# An Antibody Against a VapC Ribonuclease

A tryptophan, surrounded by leucines and charged side chains, marks a mostly helical site on the target, a VapC toxin family PIN domain ribonuclease from Spirochaetales. All structures and outcomes here are computed rather than measured, and real binding may differ.

Target: MTYFLDTNIISYLLKGDERLKAIIADKLLQGDKVMIPRVAYYEIERGLLAKGAVSKIHRFKTWASLLGTVSLSDETLEIASQIYSDLSRKGLIIEDDDIFISATALKHNAVIVTNNENHLSRIENLKIENWTKG

Starting antibody Fv: VH: EVQLVESGGGLVQPGGSLRLSCVASGFTFKYYGMNWVRQAPGKGLEWLSYISFDGINIYYADSVKGRFTISRDNAKNSMYLQMNSLRAEDTAVYYCVRIDIFISLLDGDDDSPSWGQGTLVTVSS VL: DIVMTQSPLSLPVTPGEPASISCRSSQSHEEFANRLLDWYLQKPGQSPQLLIYLISNRASGVPDRFSGSGSGTDFTLKISRVEAEDVGVYYCMQQGAPSTFGQGTRLEIK

Here is the predicted structure of the unmutated complex.
């Protein structure tokens, strides 16, 4: 199984959430992929830069490199445009960052791990898990 | 300081049983997967078993599958290895081991693997 | 199950000279699982201690003369200048479900 971490989950991990660490470790040991969409990477990096958290930025970049990251492609952006169009017609628009992360997950048939399932559930066929519930 | 203390080793006859215990301190035991590893005299390290932090996922090496049972009690910070149908080749020092996955890189903690001192199991007539 | 094969099994080294230990996995994972490759040193009379984790990252307190590298199924531990304190048995270990140790490489000073 392939899991993509949303920005809010990465933020909890940076704050030392031991339960999320345990879940990720268990997934990795089982041979599942846990990866970071580049949009989430950007959101974390911009926040750490704004705080001047130089040491945390280096640790985050090393960690993300070891897990693996997933870039936006032209195909992913086409999927993102389709998501926007569908949600706009329904009056259910969500933030662009959420659309990009979701399009990335749809392209790769991955599960989004997030604490924001209410907004992302508006996206058809998206697989969502909330590991903060338990 | 992380500490892992094994107990329950001793002399046992072939076909007998022993239950090993490992008591953990210095970390939040319930959020770490745990391992048993053994080393026969003069031989290399052999990984035996893993139990996930919540006890749901359990794996065994083929050499002990069906004879050994790993368990944990998170309320007591303890892990166990029930060893049945013991054979002479099971003679070894048995280690309780916490092996970290690289998540420690993210939060700056050094969660280096911790090994107990080991408990000797001798299977002999 | 994965088999980890180390070479050489015995490694006599002149002090101050480099040393290299090879580890080969019987199975290639194109996923993150291949990155869960660690190196341990067991000094005489001691419990094993971690040297290298995730192929190339030195554990806390490990001198920078130790380095790890590799990809796919082939991994290498290098010691740039062997010292007397480096004597012991070196193990590679693939974490997984199940996990596996290599057979060990005994490093000795000649």

H: and L: mark the binder's heavy and light chains, each numbered sequentially; unprefixed residues are the target's. Each trial mutates the parent sequence, the best design so far, and only improvements carry forward.

## Trial 1

Problem. H:Tyr31 touches Glu18 and Arg19, H:Asn57 hydrogen-bonds to Asp26, and H:Ile103 contacts Lys21, Ile24 and Trp63. What's the verdict on H:Tyr31 to Trp, H:Asn57 to Tyr and H:Ile103 to Asn?

Solution. Unfavourable, with weaker predicted binding. H:Trp31 adds Ala22 and H:Tyr57 switches to Gln30, but H:Asn103 disengages, perhaps too polar for that patch.

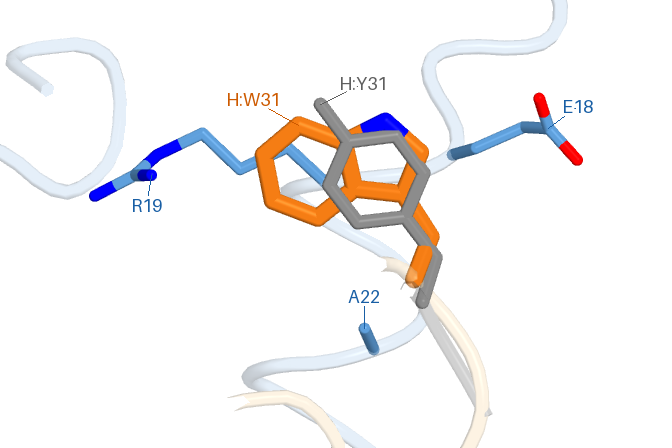
H:Tyr31 to Trp (old side chain gray, new orange) beside the target's Glu18, Arg19 and Ala22 (blue). The close-ups each come from a single predicted structure, whose polar contacts are dashed; some don't hold up in repeat predictions, and the text doesn't count them.

## Trial 2

Problem. H:Asn57 bonds to Asp26, H:Leu105 grazes Arg59, and H:Leu106 nestles among Leu13, Leu14, Phe60 and Trp63. Which direction does binding move with H:Asn57 to Glu, H:Leu105 to Gln and H:Leu106 to Asn?

Solution. Sharply downward, in the prediction. H:Glu57 meets Gln30, H:Asn106 leaves the hydrophobic cluster, and H:Ile103 loses its packing. Lost nonpolar contact probably contributes.

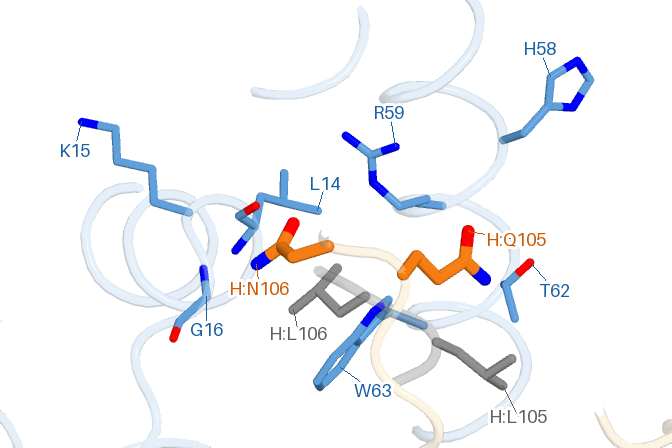
H:Leu106 to Asn and H:Leu105 to Gln near Leu14, Arg59 and Trp63, old binder overlaid on the new pose.

## Trial 3

Problem. H:Ser52 grazes Asp26, H:Ile103 contacts Lys21, Ile24 and Trp63, and H:Gly108 skims Arg59. Is binding better after H:Ser52 to Thr, H:Ile103 to Val and H:Gly108 to Phe, or not?

Solution. No, it's predicted to be worse. H:Thr52 meets Asp26 and H:Phe108 reaches Lys56 and Arg59, but H:Val103 loses contact. Valine may be too short.

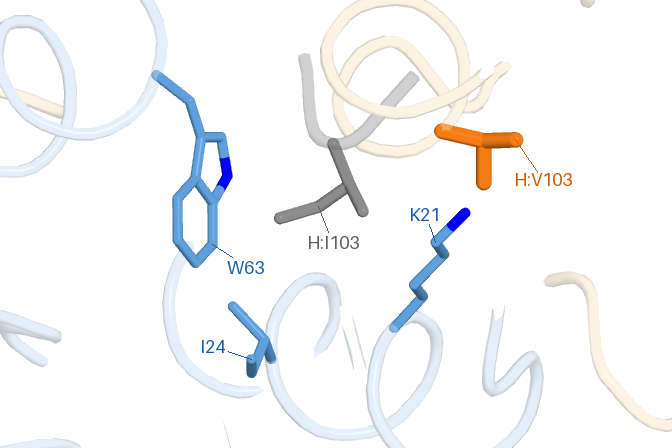
H:Ile103 to Val near Lys21, Ile24 and Trp63.

## Trial 4

Problem. H:Thr28 hydrogen-bonds to Glu18, and L:Gly96 grazes Leu29. Would H:Thr28 to Pro with L:Gly96 to Phe make binding weaker or stronger?

Solution. Weaker, the model predicts. L:Phe96 reaches Gly31, but proline cannot donate a hydrogen bond to Glu18, a plausible cost.

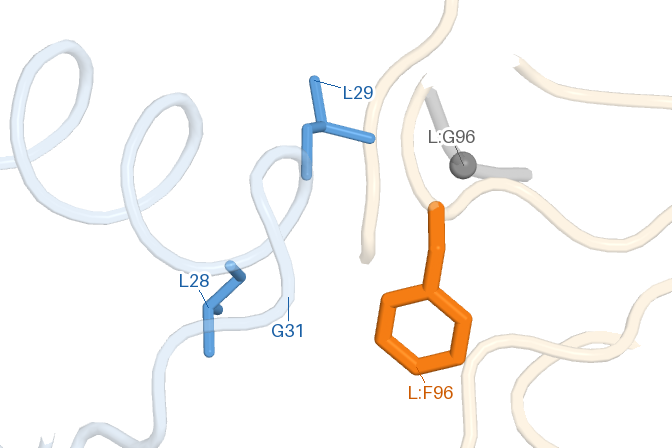
L:Gly96 to Phe beside Leu28, Leu29 and Gly31.

## Trial 5

Problem. H:Tyr59 brushes Gln30, and L:Arg35 hydrogen-bonds to Leu66's backbone. Could H:Tyr59 to Phe and L:Arg35 to Asp give a tighter hold?

Solution. No, the predicted hold stays similar. H:Phe59 settles against Gln30, while L:Asp35 disengages. New hydrogen bonds elsewhere, to Asp26 and Leu29, may compensate.

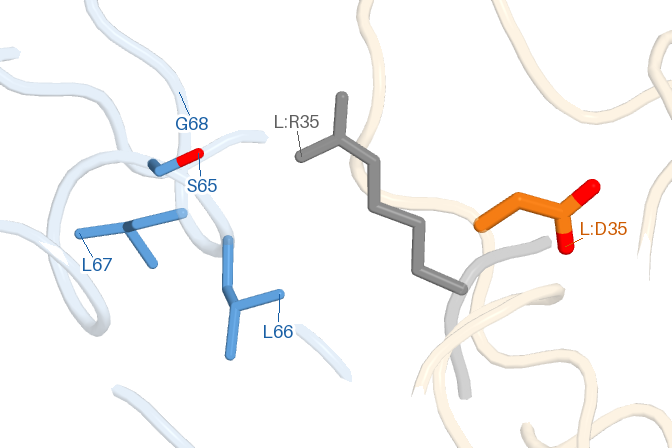
L:Arg35 to Asp near Leu66 and Leu67.

## Trial 6

Problem. H:Tyr31 touches Glu18 and Arg19, H:Tyr50 rests on Leu29, and H:Asn57 bonds to Asp26. What's the verdict on H:Tyr31 to Phe, H:Tyr50 to Glu and H:Asn57 to Gly?

Solution. Unfavourable: computed binding weakens. H:Phe31 keeps its contacts, so likelier causes are H:Glu50 scarcely reaching Leu29 and H:Gly57 releasing Asp26.

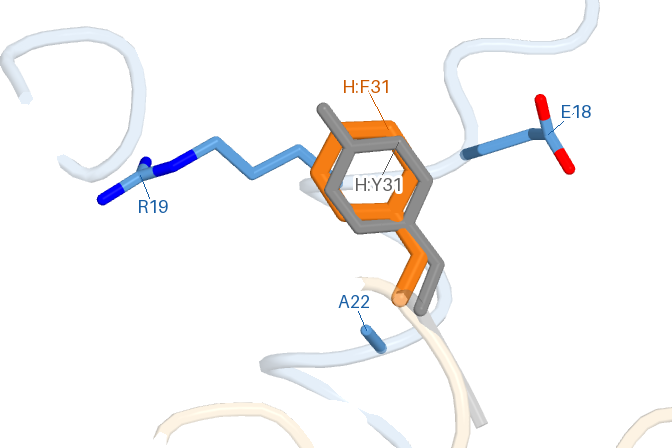
H:Tyr31 to Phe beside Glu18 and Arg19.

## Trial 7

Problem. H:Leu106 occupies the hydrophobic cluster, and L:Phe32 touches Leu28. Which direction does binding move with H:Leu106 to Glu and L:Phe32 to Pro?

Solution. Nowhere; the prediction stays about flat. L:Pro32 keeps Leu28, while H:Glu106 leaves the cluster. Neighbours may compensate: H:Leu105 meets Trp63, and H:Asp107 moves its salt bridge from Lys21 to Arg59.

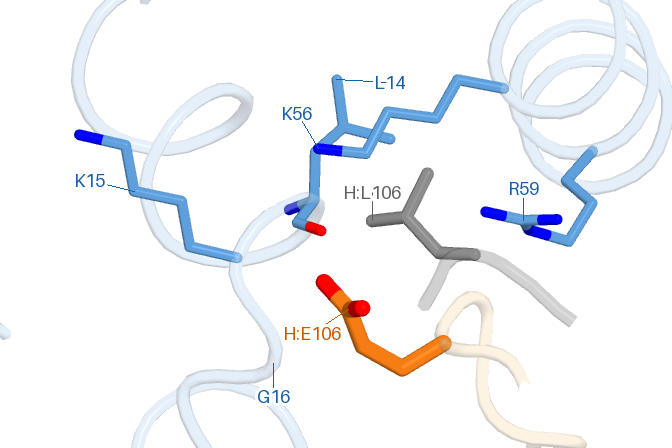
H:Leu106 to Glu near Leu14, Lys15 and Arg59, old binder overlaid on the new pose.

## Trial 8

Problem. H:Ile101 touches Ala25 and Leu29, and H:Asp107 pairs with Lys21. Is binding better after H:Ile101 to Leu and H:Asp107 to Glu, or not?

Solution. Better, yes, by prediction; both mutations enter the parent sequence. H:Leu101 keeps only Ala25, while H:Glu107 salt-bridges Arg59 and hydrogen-bonds to Ser55. Glutamate's longer reach may help, though neither mutation is tested alone.

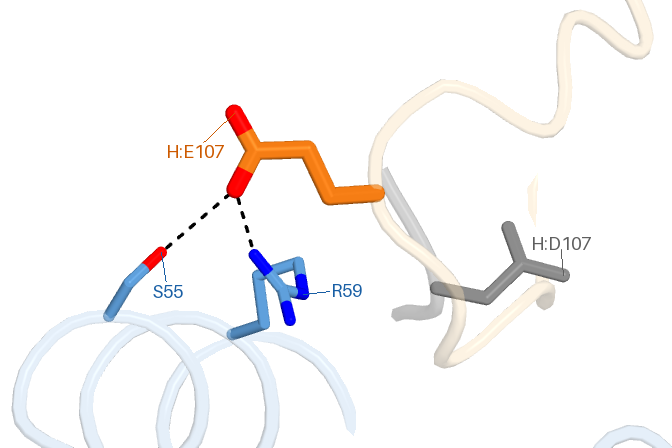
H:Asp107 to Glu near Ser55 and Arg59, old binder overlaid on the new pose.

## Trial 9

Problem. H:Tyr50 rests on Leu29, H:Asn57 bonds to Asp26, and H:Leu105 now occupies the hydrophobic cluster. Would H:Tyr50 to Met, H:Asn57 to Arg and H:Leu105 to Trp make binding weaker or stronger?

Solution. Weaker, as modelled. H:Arg57 salt-bridges Asp26, but H:Met50 only grazes Leu29, and H:Trp105 trades Leu14 and Phe60 for Lys21. Poorer packing may outweigh the charge pair.

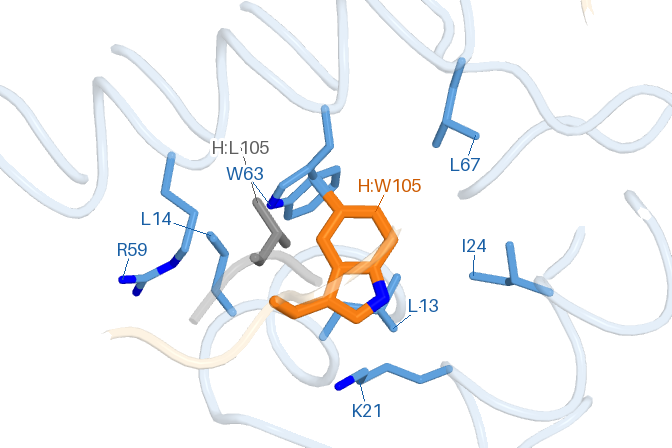
H:Leu105 to Trp among Leu13, Lys21, Arg59 and Trp63.

## Trial 10

Problem. H:Thr28 hydrogen-bonds to Glu18, and H:Asn57 to Asp26. Could H:Thr28 to Ser and H:Asn57 to Ser tighten the hold?

Solution. No, a looser hold is expected. H:Ser28 preserves its bond, whereas H:Ser57 exchanges Asp26 for Gln30, the likelier cost.

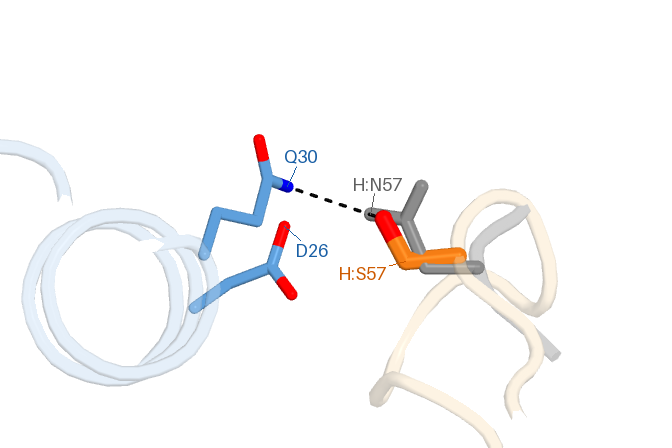
H:Asn57 to Ser beside Asp26 and Gln30.

## Trial 11

Problem. H:Thr28 bonds to Glu18, while H:Gly33 and L:Gln95 lack stable target contacts. What's the verdict on H:Thr28 to Ser, H:Gly33 to Asn and L:Gln95 to Leu?

Solution. Favourable: predicted binding improves, and all three join the parent sequence. H:Ser28 keeps Glu18, H:Asn33 hydrogen-bonds to Ala22's backbone, and L:Leu95 brushes Leu29. The pose shifts, adding bonds from H:Tyr32 to Glu18 and H:Tyr50 to Asp26. This wider polar network may explain the gain.

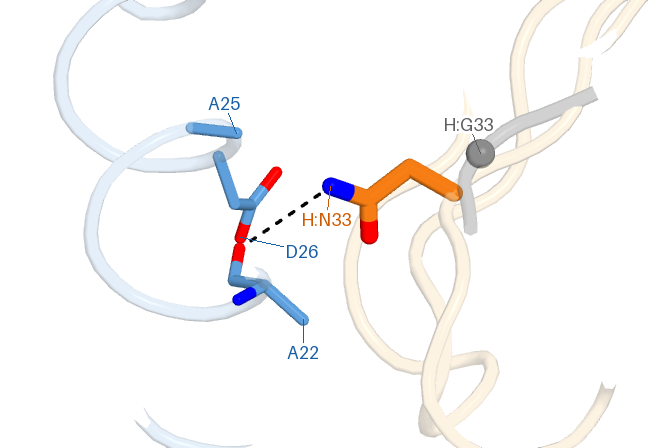
H:Gly33 to Asn near Ala22, Ala25 and Asp26.

## Trial 12

Problem. H:Tyr31 and H:Tyr32 touch Glu18, and H:Leu106 again occupies the hydrophobic cluster. Which direction does binding move with H:Tyr31 to Phe, H:Tyr32 to Val and H:Leu106 to Ile?

Solution. Downward, by prediction. H:Phe31 holds on, but H:Val32 and H:Ile106 lose contact. Valine lacks tyrosine's reach and hydroxyl, and isoleucine's branching may fit poorly.

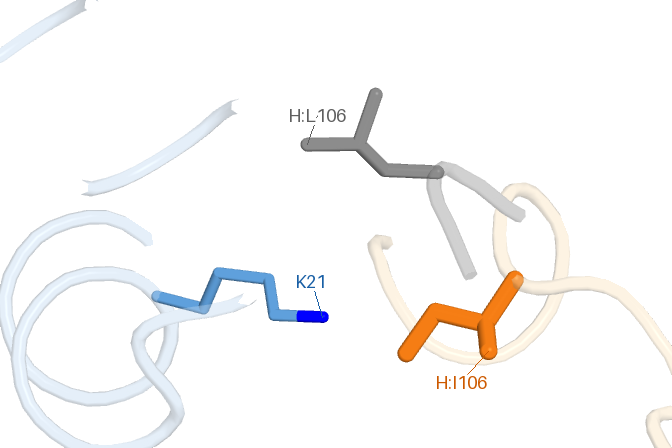
H:Leu106 to Ile near Lys21, old binder overlaid on the new pose.

## Trial 13

Problem. H:Tyr50 engages Asp26 and Leu29, H:Phe53 covers Arg19, Ala22 and Ile23, and H:Leu101 touches Ala25. Is binding better after H:Tyr50 to Trp, H:Phe53 to Val and H:Leu101 to Asn, or not?

Solution. No, it's predicted to be far worse. The model cannot place the binder reliably, so contacts offer no explanation.

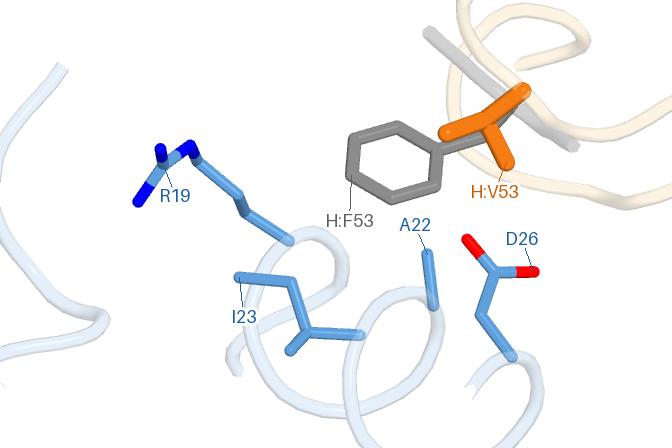
H:Phe53 to Val with Arg19, Ala22 and Ile23.

## Trial 14

Problem. H:Phe102 contacts Leu28, Trp63, Leu66 and Leu67, and L:Leu95 brushes Leu29. Would H:Phe102 to His with L:Leu95 to Val make binding weaker or stronger?

Solution. Probably neither; the predictions are roughly equal. H:His102 only skims Leu66, and L:Val95 still brushes Leu29. In a shifted pose, H:Leu101 reaches Leu28 and H:Ile103's backbone bonds to Trp63, possibly compensating.

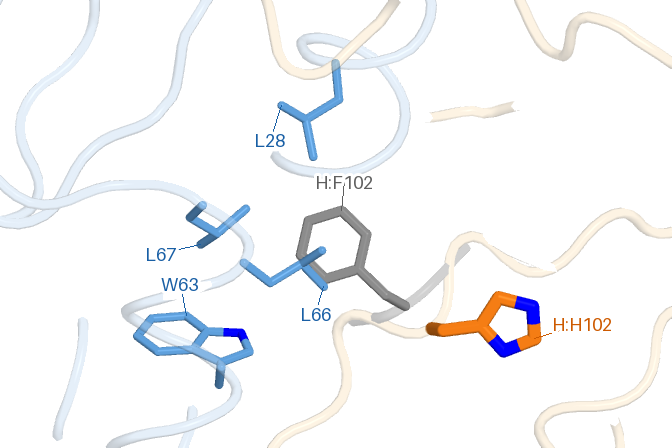
H:Phe102 to His near Leu28, Trp63, Leu66 and Leu67.

## Trial 15

Problem. H:Ile103 lies against Lys21, Ile24 and Ala25, while H:Ser104 has no lasting target contact. Could H:Ile103 to Arg and H:Ser104 to Asp tighten the hold?

Solution. No, the modelled hold loosens. Neither new residue engages, and H:Leu106 loses Leu13, Arg59 and Phe60. Charged side chains seem a poor substitute for isoleucine's nonpolar fit.

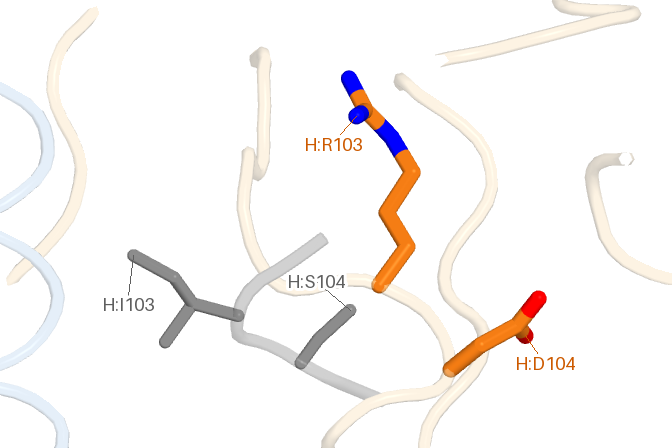
H:Ile103 to Arg and H:Ser104 to Asp, old binder overlaid on the new pose, with no target residue close enough to draw.

## Trial 16

Problem. H:Leu106 sits in the hydrophobic cluster, and L:Leu54 touches Leu66. What's the verdict on H:Leu106 to Phe and L:Leu54 to Tyr?

Solution. Unfavourable, with weaker binding expected. L:Tyr54 keeps Leu66, while H:Phe106 gains Lys21 but loses Leu14, Phe60 and a backbone bond to Arg59. The ring may be too bulky.

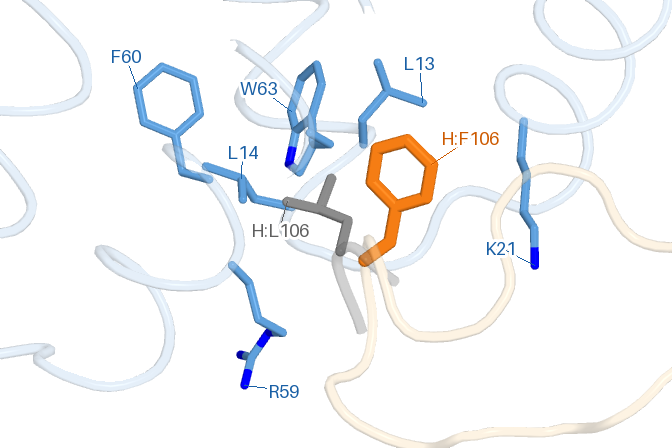
H:Leu106 to Phe among Leu13, Lys21, Phe60 and Trp63.

## Trial 17

Problem. H:Tyr50 engages Asp26 and Leu29, and L:Leu36 touches Leu28. Which direction does binding move with H:Tyr50 to Glu and L:Leu36 to Ala?

Solution. Steeply downward, as computed. H:Glu50 merely grazes Leu29, L:Ala36 disengages, and H:Asn33 loses its bond. Lost packing and repulsion from Asp26 may both contribute.

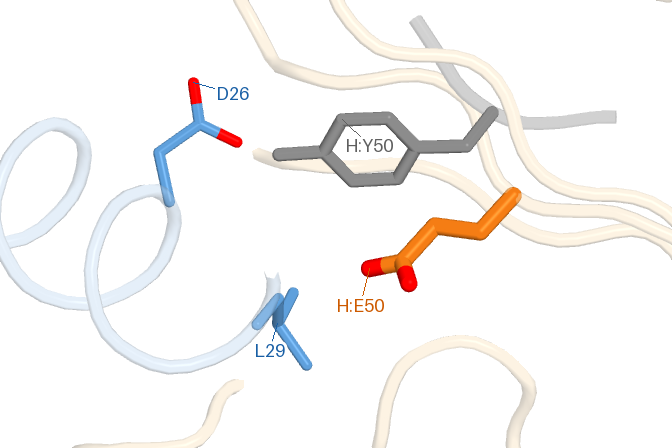
H:Tyr50 to Glu beside Asp26 and Leu29.

## What the target wants

The best design comes from trial 11 and has a confidently predicted interface. It carries H:Thr28 to Ser, H:Gly33 to Asn, H:Ile101 to Leu, H:Asp107 to Glu and L:Gln95 to Leu.

Final sequence: VH: EVQLVESGGGLVQPGGSLRLSCVASGFSFKYYNMNWVRQAPGKGLEWLSYISFDGINIYYADSVKGRFTISRDNAKNSMYLQMNSLRAEDTAVYYCVRIDLFISLLEGDDDSPSWGQGTLVTVSS VL: DIVMTQSPLSLPVTPGEPASISCRSSQSHEEFANRLLDWYLQKPGQSPQLLIYLISNRASGVPDRFSGSGSGTDFTLKISRVEAEDVGVYYCMQLGAPSTFGQGTRLEIK

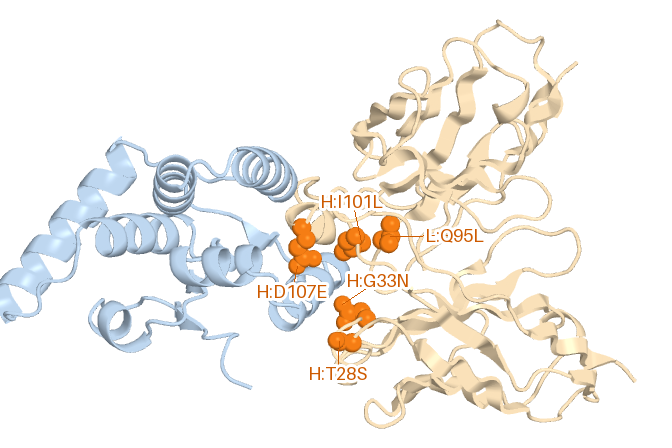
The final complex, target pale blue and binder pale orange, with mutated side chains as orange spheres.

The predictions favour a nonpolar CDR-H3, with H:Leu101 on Ala25, H:Ile103 against Ile24, and H:Leu106 in the cluster around Trp63. Alongside, acidic H:Glu107 finds a basic partner, Lys21 in the final pose. They also favour hydrogen-bond donors along the neighbouring helix: H:Ser28 and H:Tyr32 for Glu18, H:Asn33 for Ala22's backbone, and H:Tyr50 and H:Asn57 for Asp26. H:Tyr31 and H:Phe53 add aromatic packing there.

Mutations come in groups, so individual effects remain uncertain. Still, the predictions discourage replacing H:Tyr50, H:Asn57 or H:Ile103, since every variant that does so fares worse. Replacing H:Phe102 or H:Leu106 is tolerated only in variants where neighbours pick up contacts, and even then brings no predicted gain.